# Nanobody variants against a nucleotidyltransferase domain protein

The target was a polymerase beta nucleotidyltransferase domain-containing protein from Campylobacterales.

Target sequence: MSENDIMKISDTIIRIAQPQKLLLFGSGAIGTMKADSDLDFLVVTKHCNDEDVQVRRELYRQNVRIPLDIIYVTPEALSVKLLTNDPAFNDLYYNAKVMYG

Starting nanobody, numbered sequentially along the chain: EVQLVESGGGVVQPGGSLRLSCAASGFTVSDSIMYWYRQAAGIERELIASIRTDGRTNYVDSVKGRFTISRDNSENTMYLQMNSLRAEDTGLYYCAAAIFNRSPRFLELYWGQGTLVTVSS

Predicted starting complex, target first:
């Protein structure tokens, strides 16, 4: 998967979900990509009604067939999670690539 | 429907004890990270204690050794045992749960209505 694909996915999420912050995790975040690698995105947003469905439909229309793990979180839930000081989550969070925000 | 209902607040003298309860419905307390917050007049709500799904607990320094967070899965209830209470512990106490929905995968924080604790002589 190319850097162009990562940017296309990110731009689609940003446009549709209008997040406060977008983070990229896993192999995509460290600049190594393999065929069949999943992308994990964390979308920081106050609301998630039908935005996930809209994002996935738009990616399908754009011929993006990559299996994607997209997780949404409210700003307050994220803040509390970070304040709980779970080393595993905090290490993942602070090592993620900031795509927006 | 997710609901959190706090109880057990009241008026107590300095040095006294109270036990707060947070009865949960719409989810299982052991499946979520759960929290206690407090809010004194004129300041922002502060996190004071948490309990993880594996049972590990965390406390802010101002309550360590005096407060104990726990849960009873058979009652689907979280507790806060508060000992050696001080005037500075006065405030509105909230429970909260970080609940992960699966469709879409969305983590959000649910709150109770709060229970008032007043520590005064």
């Amino acid at each position: 998967m190319s850097e162009n694909d990562i940017m296309k996915i990110s731009d689609t999420i940003i446009r549709i979900a209008q997040p406060q912050k977008l983070l990229l995790f896993g192999s995509g975040a460290i600049g190594t990509m393999k065929a069949d690698s999943d992308l994990d995105f964390l979308v920081v947003t106050k609301h998630c009604n039908d935005e996930d469905v809209q994002v996935r439909r738009e990616l399908y229309r754009q011929n993006v067939r990559i299996p994607l793990d997209i997780i949404y979180v409210t700003p307050e839930a994220l803040s509390v999670k970070l304040l709980t000081n779970d080393p595993a989550f905090n290490d993942l969070y602070y090592n993620a690539k900031v795509m927006y925000g | 429907e997710v609901q959190l209902v706090e109880s057990g607040g009241g008026v107590v003298q300095p040095g006294g004890s109270l036990r707060l309860s947070c009865a949960a419905s719409g989810f299982t307390v052991s499946d979520s990270i759960m929290y206690w917050y407090r809010q004194a007049a004129g300041i922002e709500r502060e996190l004071i204690a948490s309990i993880r799904t594996d049972g590990r607990t965390n406390y802010v320094d101002s309550v360590k050794g005096r407060f104990t967070i726990s849960r009873d899965n058979s009652e689907n209830t979280m507790y806060l045992q508060m000992n050696s209470l001080r005037a500075e512990d006065t405030g509105l106490y909230y429970c909260a749960a970080a609940i992960f929905n699966r469709s879409p995968r969305f983590l959000e924080l649910y709150w109770g209505q709060g229970t008032l604790v007043t520590v005064s002589s």

All structures and changes in binding described here were computed, and none was checked by experiment.

## 1. Phenylalanine 106 to leucine

Changing phenylalanine 106 to leucine, in the binder's CDR3 loop, put the mutant behind the starting template in the prediction. The ring had rested against target residues His47, Cys48, Tyr72, Val73 and Thr74, whereas the mutant could not be placed reliably. Leucine is also hydrophobic, so the ring's size or flat shape probably mattered. Phe106 was kept.

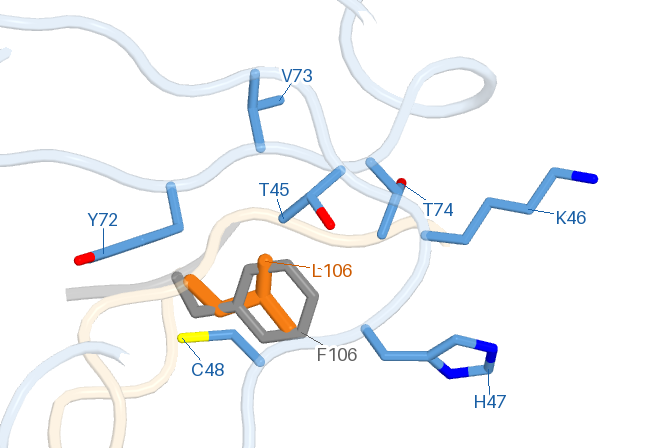
Phenylalanine 106 (gray) to leucine (orange), with target residues in blue, including His47, Cys48 and Tyr72. Dashes in these pictures mark polar contacts in a single prediction; the description keeps to bonds found in a majority of the models.

## 2. Phenylalanine 106 to glutamate

The mutation of phenylalanine 106 to glutamate came out far behind in the prediction and was discarded. No dependable binding geometry emerged. Glutamate removed the ring from between the target's His47 loop and Tyr72 strand, and probably introduced a charge that was costly to shield from water.

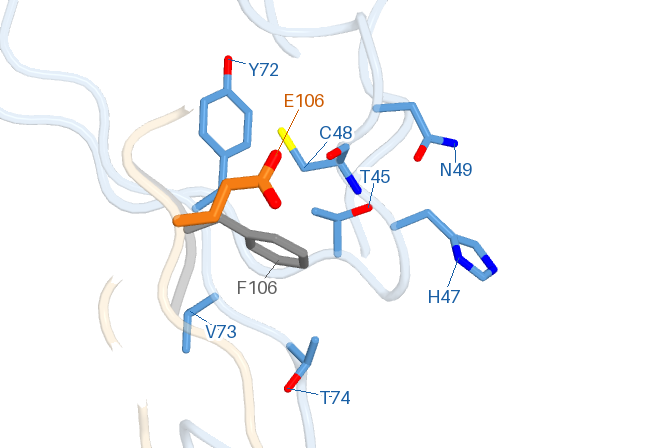
Phenylalanine 106 to glutamate, overlaid on the template's pose near target His47, Cys48 and Tyr72.

## 3. Leucine 107 to serine

Mutating leucine 107 to serine, also in CDR3, left the design far behind in the prediction. Leu107 had formed backbone-to-backbone hydrogen bonds with target Tyr72 and Thr74 while packing against Val73 and Ala77. The mutant's placement was uncertain. Serine can make the same backbone bonds, which suggested that leucine's nonpolar side chain helped hold this segment down. Leu107 stayed.

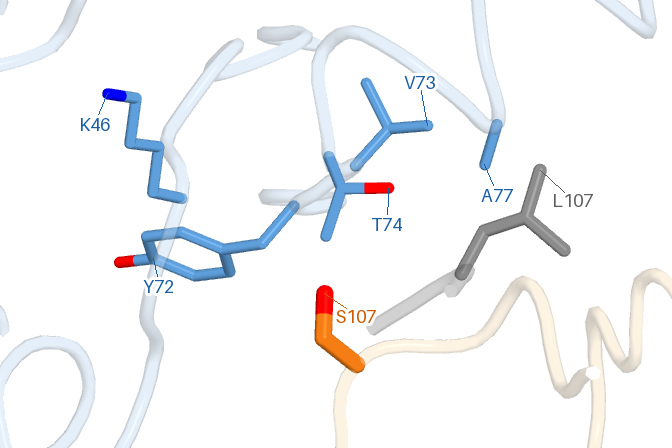
Leucine 107 to serine, overlaid on the template's pose beside target Tyr72, Val73, Thr74 and Ala77.

## 4. Phenylalanine 106 to tyrosine

With phenylalanine 106 changed to tyrosine, the mutant fell far behind in the prediction and was set aside. It gave no trustworthy pose, although it differed by only a hydroxyl group. The site around target Cys48 and Tyr72 may have lacked either room or a hydrogen-bond partner for that group. Both polar replacements had now fared worse than leucine.

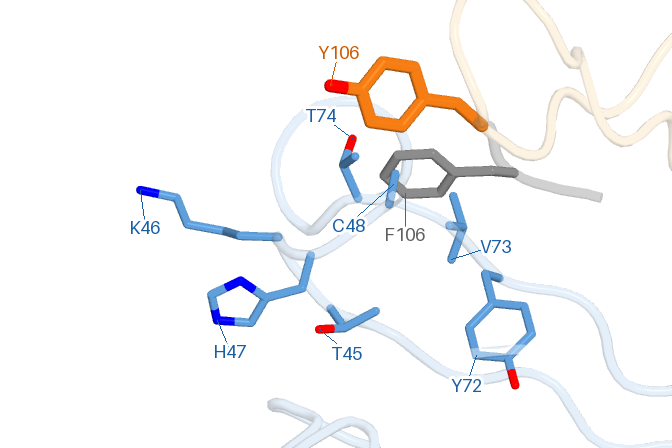
Phenylalanine 106 to tyrosine, with target His47, Cys48, Tyr72 and Thr74.

## 5. Asparagine 58 to lysine

In CDR2, the mutation of asparagine 58 to lysine came out ahead in the prediction. Asn58 had made no consistent contact, while the longer lysine donated a hydrogen bond to the backbone of target Leu83. The gain could have come from that bond or from removing asparagine. This mutant became the template.

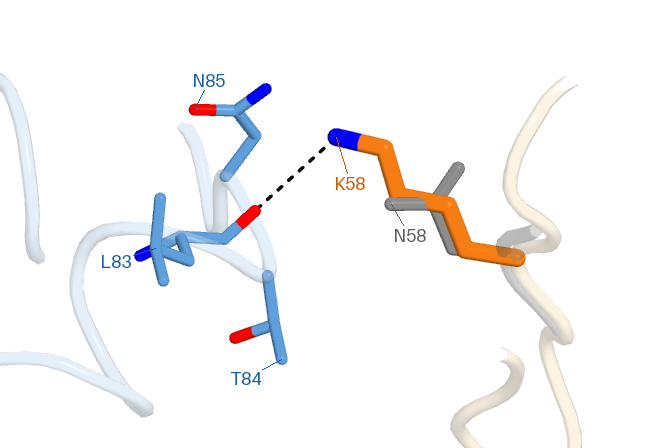
Asparagine 58 to lysine, with target Leu83, Thr84 and Asn85.

## 6. Proline 104 to isoleucine

Changing proline 104 to isoleucine in CDR3 moved the design far ahead in the prediction. Proline had lain against target Cys48 and Asp52, and isoleucine lay against Asn49 instead. The binder's Arg105 exchanged its packing against target Ile71 for Asp52 and drew near the like-charged target Arg56. Binder Ser50 gained contact with target Thr84, while binder Leu107 left target Ala77 and binder Trp111 lost its hydrogen bond to target Glu76.

Replacing the rigid proline with a branched hydrophobic residue may have let the loop settle better, although no single contact accounted for the gain. Ile104 was carried forward.

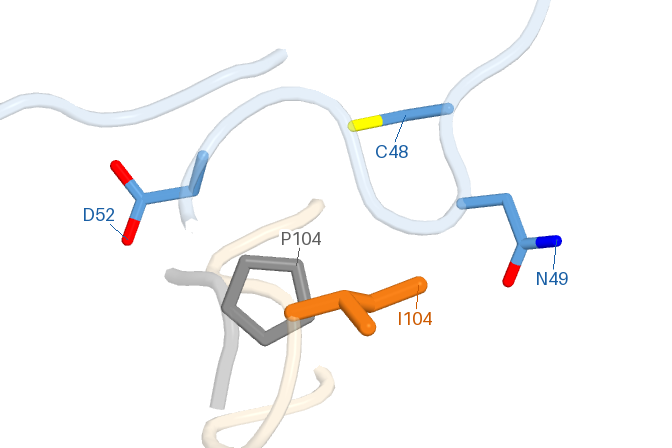
Proline 104 to isoleucine, with target Cys48, Asn49 and Asp52.

## 7. Isoleucine 104 to serine

The mutation of isoleucine 104 to serine finished far behind the new template in the prediction. Where isoleucine had packed against target Asn49, the mutant had no reliable pose. Serine also lacks proline's ring, so backbone freedom alone seemed insufficient, and nonpolar bulk or branching probably contributed. Ile104 remained.

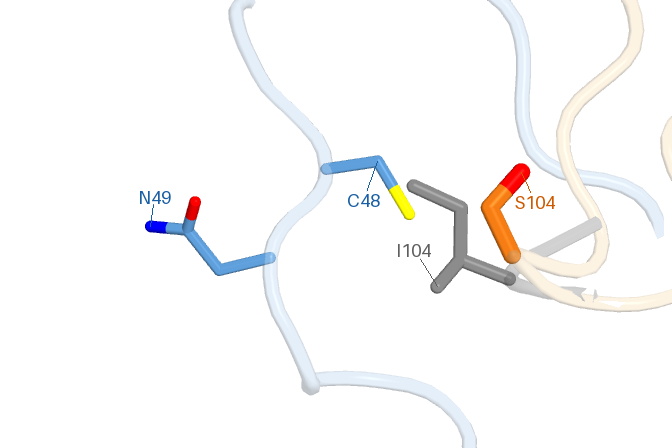
Isoleucine 104 to serine, with target Cys48 and Asn49.

## 8. Leucine 107 to phenylalanine

When leucine 107 was changed to phenylalanine, the prediction placed the mutant far behind. Leucine had touched target Val73 and paired its backbone with Tyr72 and Thr74, but the mutant could not be positioned with confidence. A bulky ring may have pushed the backbones apart. Together with the serine result, this pointed to a site suited to a medium-sized aliphatic group, and leucine was retained.

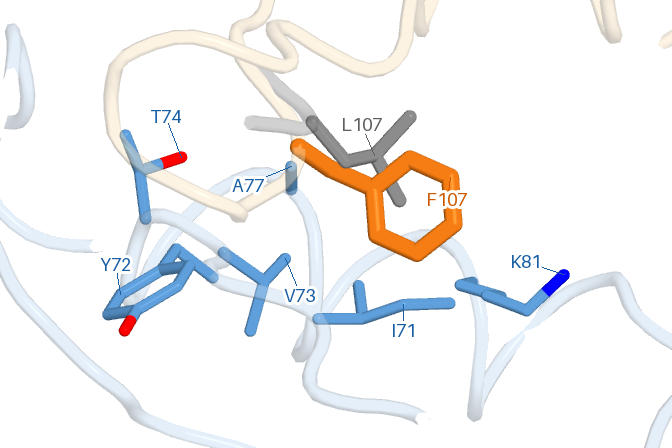
Leucine 107 to phenylalanine, overlaid on the template's pose beside target Tyr72, Val73 and Thr74.

## 9. Isoleucine 33 to aspartate

Mutating isoleucine 33 to aspartate in CDR1 brought the design out ahead in the prediction. Isoleucine had had no regular partner, whereas aspartate formed a salt bridge with target Lys81. Pairing opposite charges at a previously unused position plausibly supplied the gain. Asp33 joined the template.

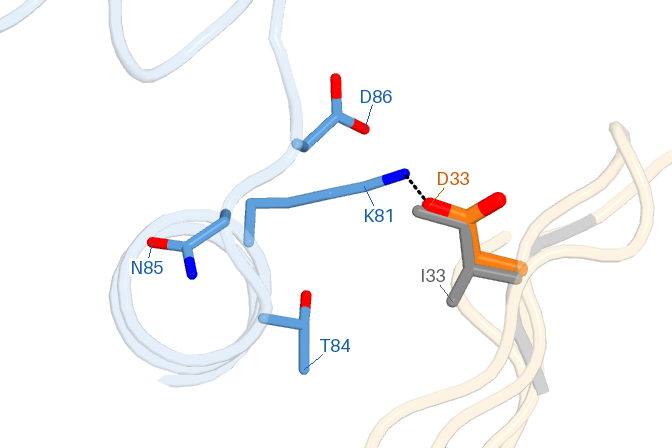
Isoleucine 33 to aspartate, with target Lys81, Thr84, Asn85 and Asp86.

## 10. Lysine 58 to aspartate

The change of lysine 58 to aspartate came out about level in the prediction. Lysine had bonded to the backbone of target Leu83 and leaned on Thr84, while aspartate only grazed Thr84. Neither the bond nor the positive charge therefore appeared essential, and the contacts left the earlier advantage over asparagine unexplained. The template kept Lys58.

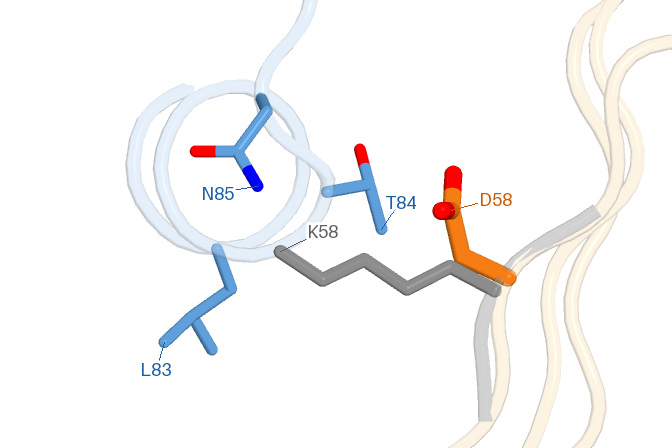
Lysine 58 to aspartate, with target Leu83, Thr84 and Asn85.

## 11. Phenylalanine 100 to threonine

In CDR3, changing phenylalanine 100 to threonine set the mutant behind in the prediction. Phe100 had only brushed target Ile71, and threonine made no lasting contact. So small a loss hardly explained the result, and the ring may instead have supported the loop's own shape. It was retained.

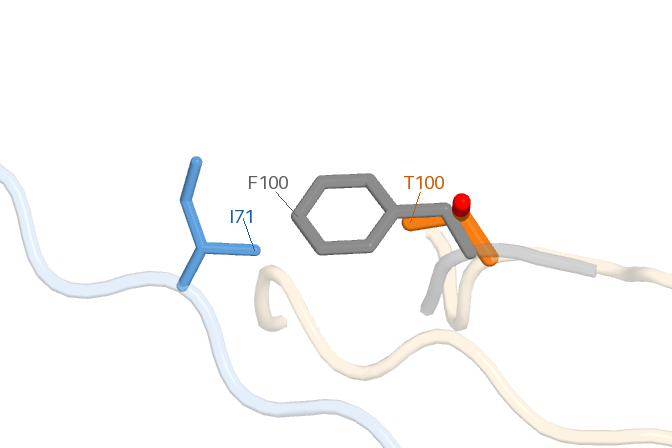
Phenylalanine 100 to threonine, with target Ile71.

## 12. Tyrosine 35 to histidine

The prediction was essentially unchanged by the mutation of tyrosine 35 to histidine in CDR1. Tyrosine had covered target Val80 and Thr84, while histidine reached only Val80. A smaller ring apparently sufficed against this helix, but it offered no advantage and Tyr35 stayed.

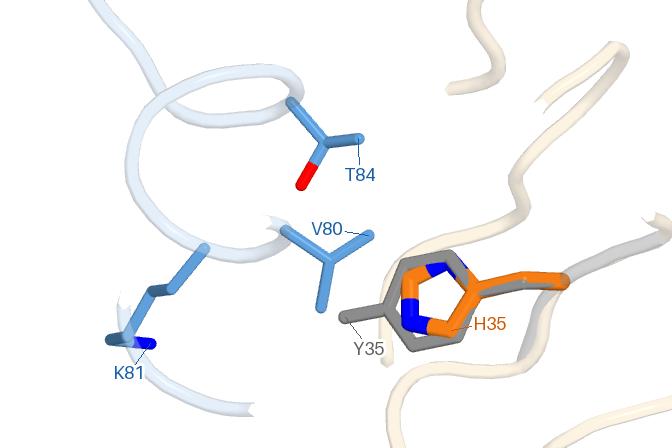
Tyrosine 35 to histidine, with target Val80, Lys81 and Thr84.

## 13. Leucine 109 to glycine

Changing leucine 109 to glycine in CDR3 left the mutant roughly even with the template in the prediction. Packing against target Glu76, Ala77 and Val80 gave way to a hydrogen bond from the glycine backbone to target Thr74. Binder Tyr37 bonded to the backbone of target Val80 and, with binder Glu44, met target Leu83.

Meanwhile, binder Asp33 lost its salt bridge, and binder Leu47 and Ser50 parted from target Val80 and Thr84, respectively. These gains and losses may have cancelled. The mutation was not adopted.

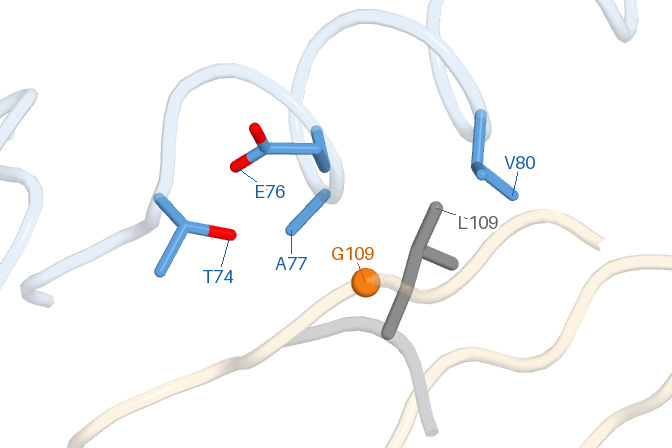
Leucine 109 to glycine, with target Thr74, Glu76, Ala77 and Val80.

## 14. Alanine 98 to glutamine

The CDR3 mutation of alanine 98 to glutamine came out neither clearly ahead nor behind in the prediction. Alanine had made glancing contact with target Lys81, whereas glutamine lay against target Ala77 and hydrogen-bonded to its backbone. The cost of ordering and desolvating a flexible polar side chain may have offset the new bond. Ala98 was kept.

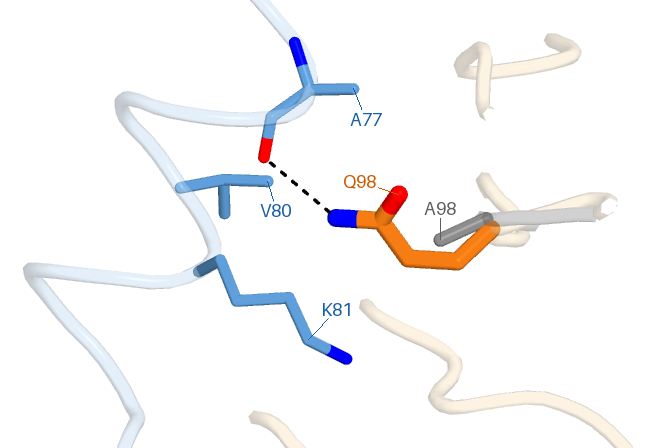
Alanine 98 to glutamine, with target Ala77, Val80 and Lys81.

## 15. Serine 50 to aspartate

Mutating serine 50 to aspartate in CDR2 produced a near tie in the prediction. Both residues sat against target Thr84. In the mutant, binder Arg52 bonded to the Thr84 backbone, binder Lys58 moved its bond there from target Leu83, and binder Leu107 regained target Ala77. The arrangements seemed comparably favorable, and Ser50 remained.

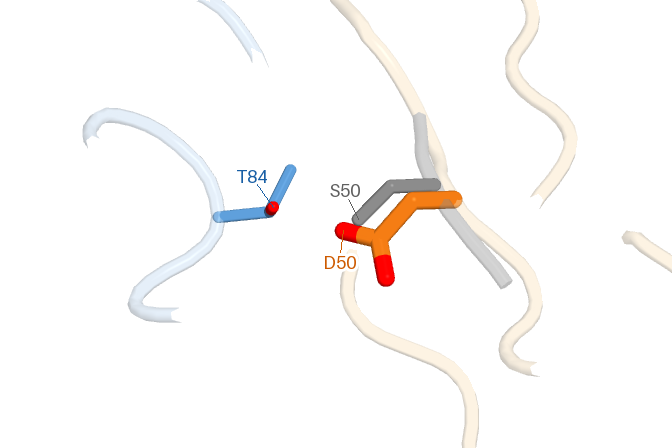
Serine 50 to aspartate, with target Thr84.

## 16. Leucine 109 to proline

With leucine 109 mutated to proline, the design dropped far behind in the prediction and was rejected. It had no convincing pose. Losing leucine's packing against target Glu76, Ala77 and Val80 was unlikely to be the whole cause, since glycine had been tolerated. More probably, proline's restricted backbone or missing amide hydrogen distorted CDR3.

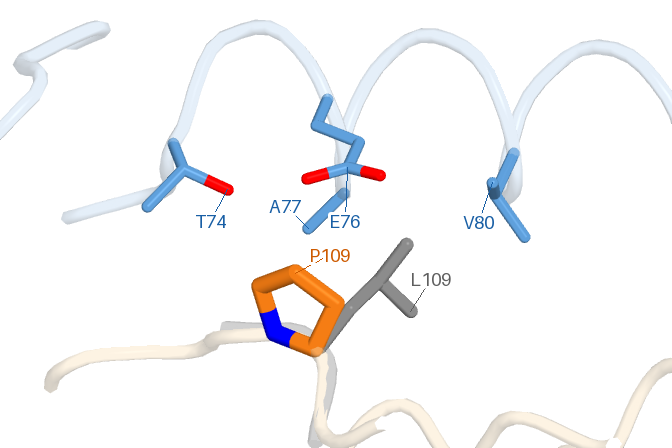
Leucine 109 to proline, with target Thr74, Glu76, Ala77 and Val80.

## 17. Leucine 109 to valine

Changing leucine 109 to valine kept the mutant about level in the prediction. The shorter side chain held target Glu76 and Ala77 but no longer reached Val80. Binder Leu107 recovered target Ala77, and binder Trp111 packed and hydrogen-bonded with target Glu76, perhaps in compensation. Leu109 was retained.

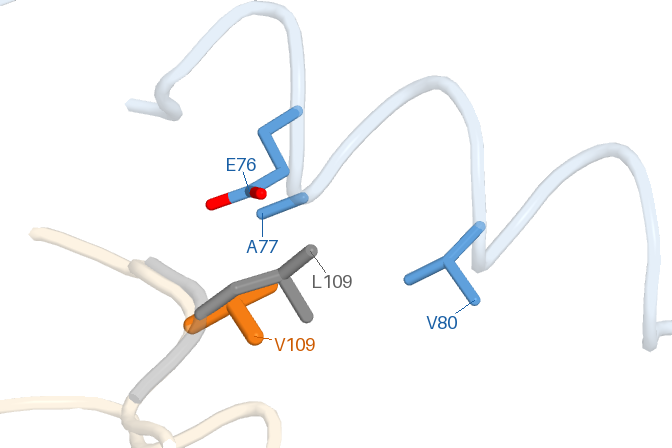
Leucine 109 to valine, with target Glu76, Ala77 and Val80.

## The final design and what the predictions favored

The best design combined asparagine 58 to lysine, proline 104 to isoleucine and isoleucine 33 to aspartate. It came out far ahead of the start in the prediction, with a confidently modelled interface.

Final sequence: EVQLVESGGGVVQPGGSLRLSCAASGFTVSDSDMYWYRQAAGIERELIASIRTDGRTKYVDSVKGRFTISRDNSENTMYLQMNSLRAEDTGLYYCAAAIFNRSIRFLELYWGQGTLVTVSS

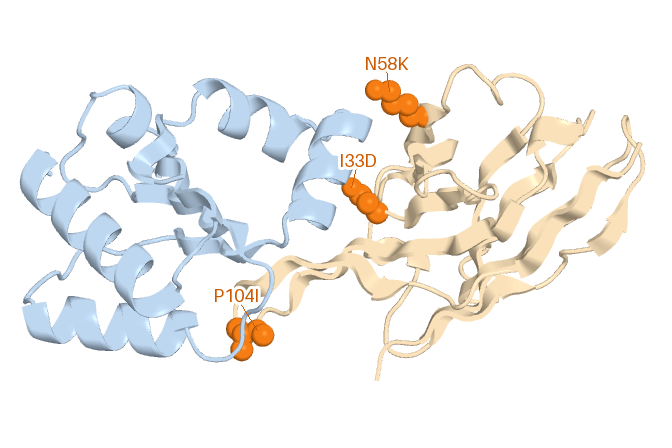
The final complex, with the target pale blue, the binder pale orange and side chains that differ from the start as orange spheres.

The predictions chiefly favored a CDR3 whose backbone paired with target Tyr72 and Thr74 through binder Arg105 and Leu107, with Arg105 also forming a salt bridge to target Asp69. The preferred binder side chains were a branched hydrophobic isoleucine at 104, an unsubstituted aromatic ring at 106, a medium-sized leucine at 107 and phenylalanine at 100. Along the target helix, an acidic residue at binder position 33 was favored opposite target Lys81, while binder positions 35, 50, 58, 98 and 109 each accepted alternatives.

The predictions disfavored polar replacements at binder positions 100, 104, 106 and 107, leucine at 106, a bulky ring at 107, and proline at 104 or 109. Added hydrogen bonds to the target helix did not reliably improve predicted binding.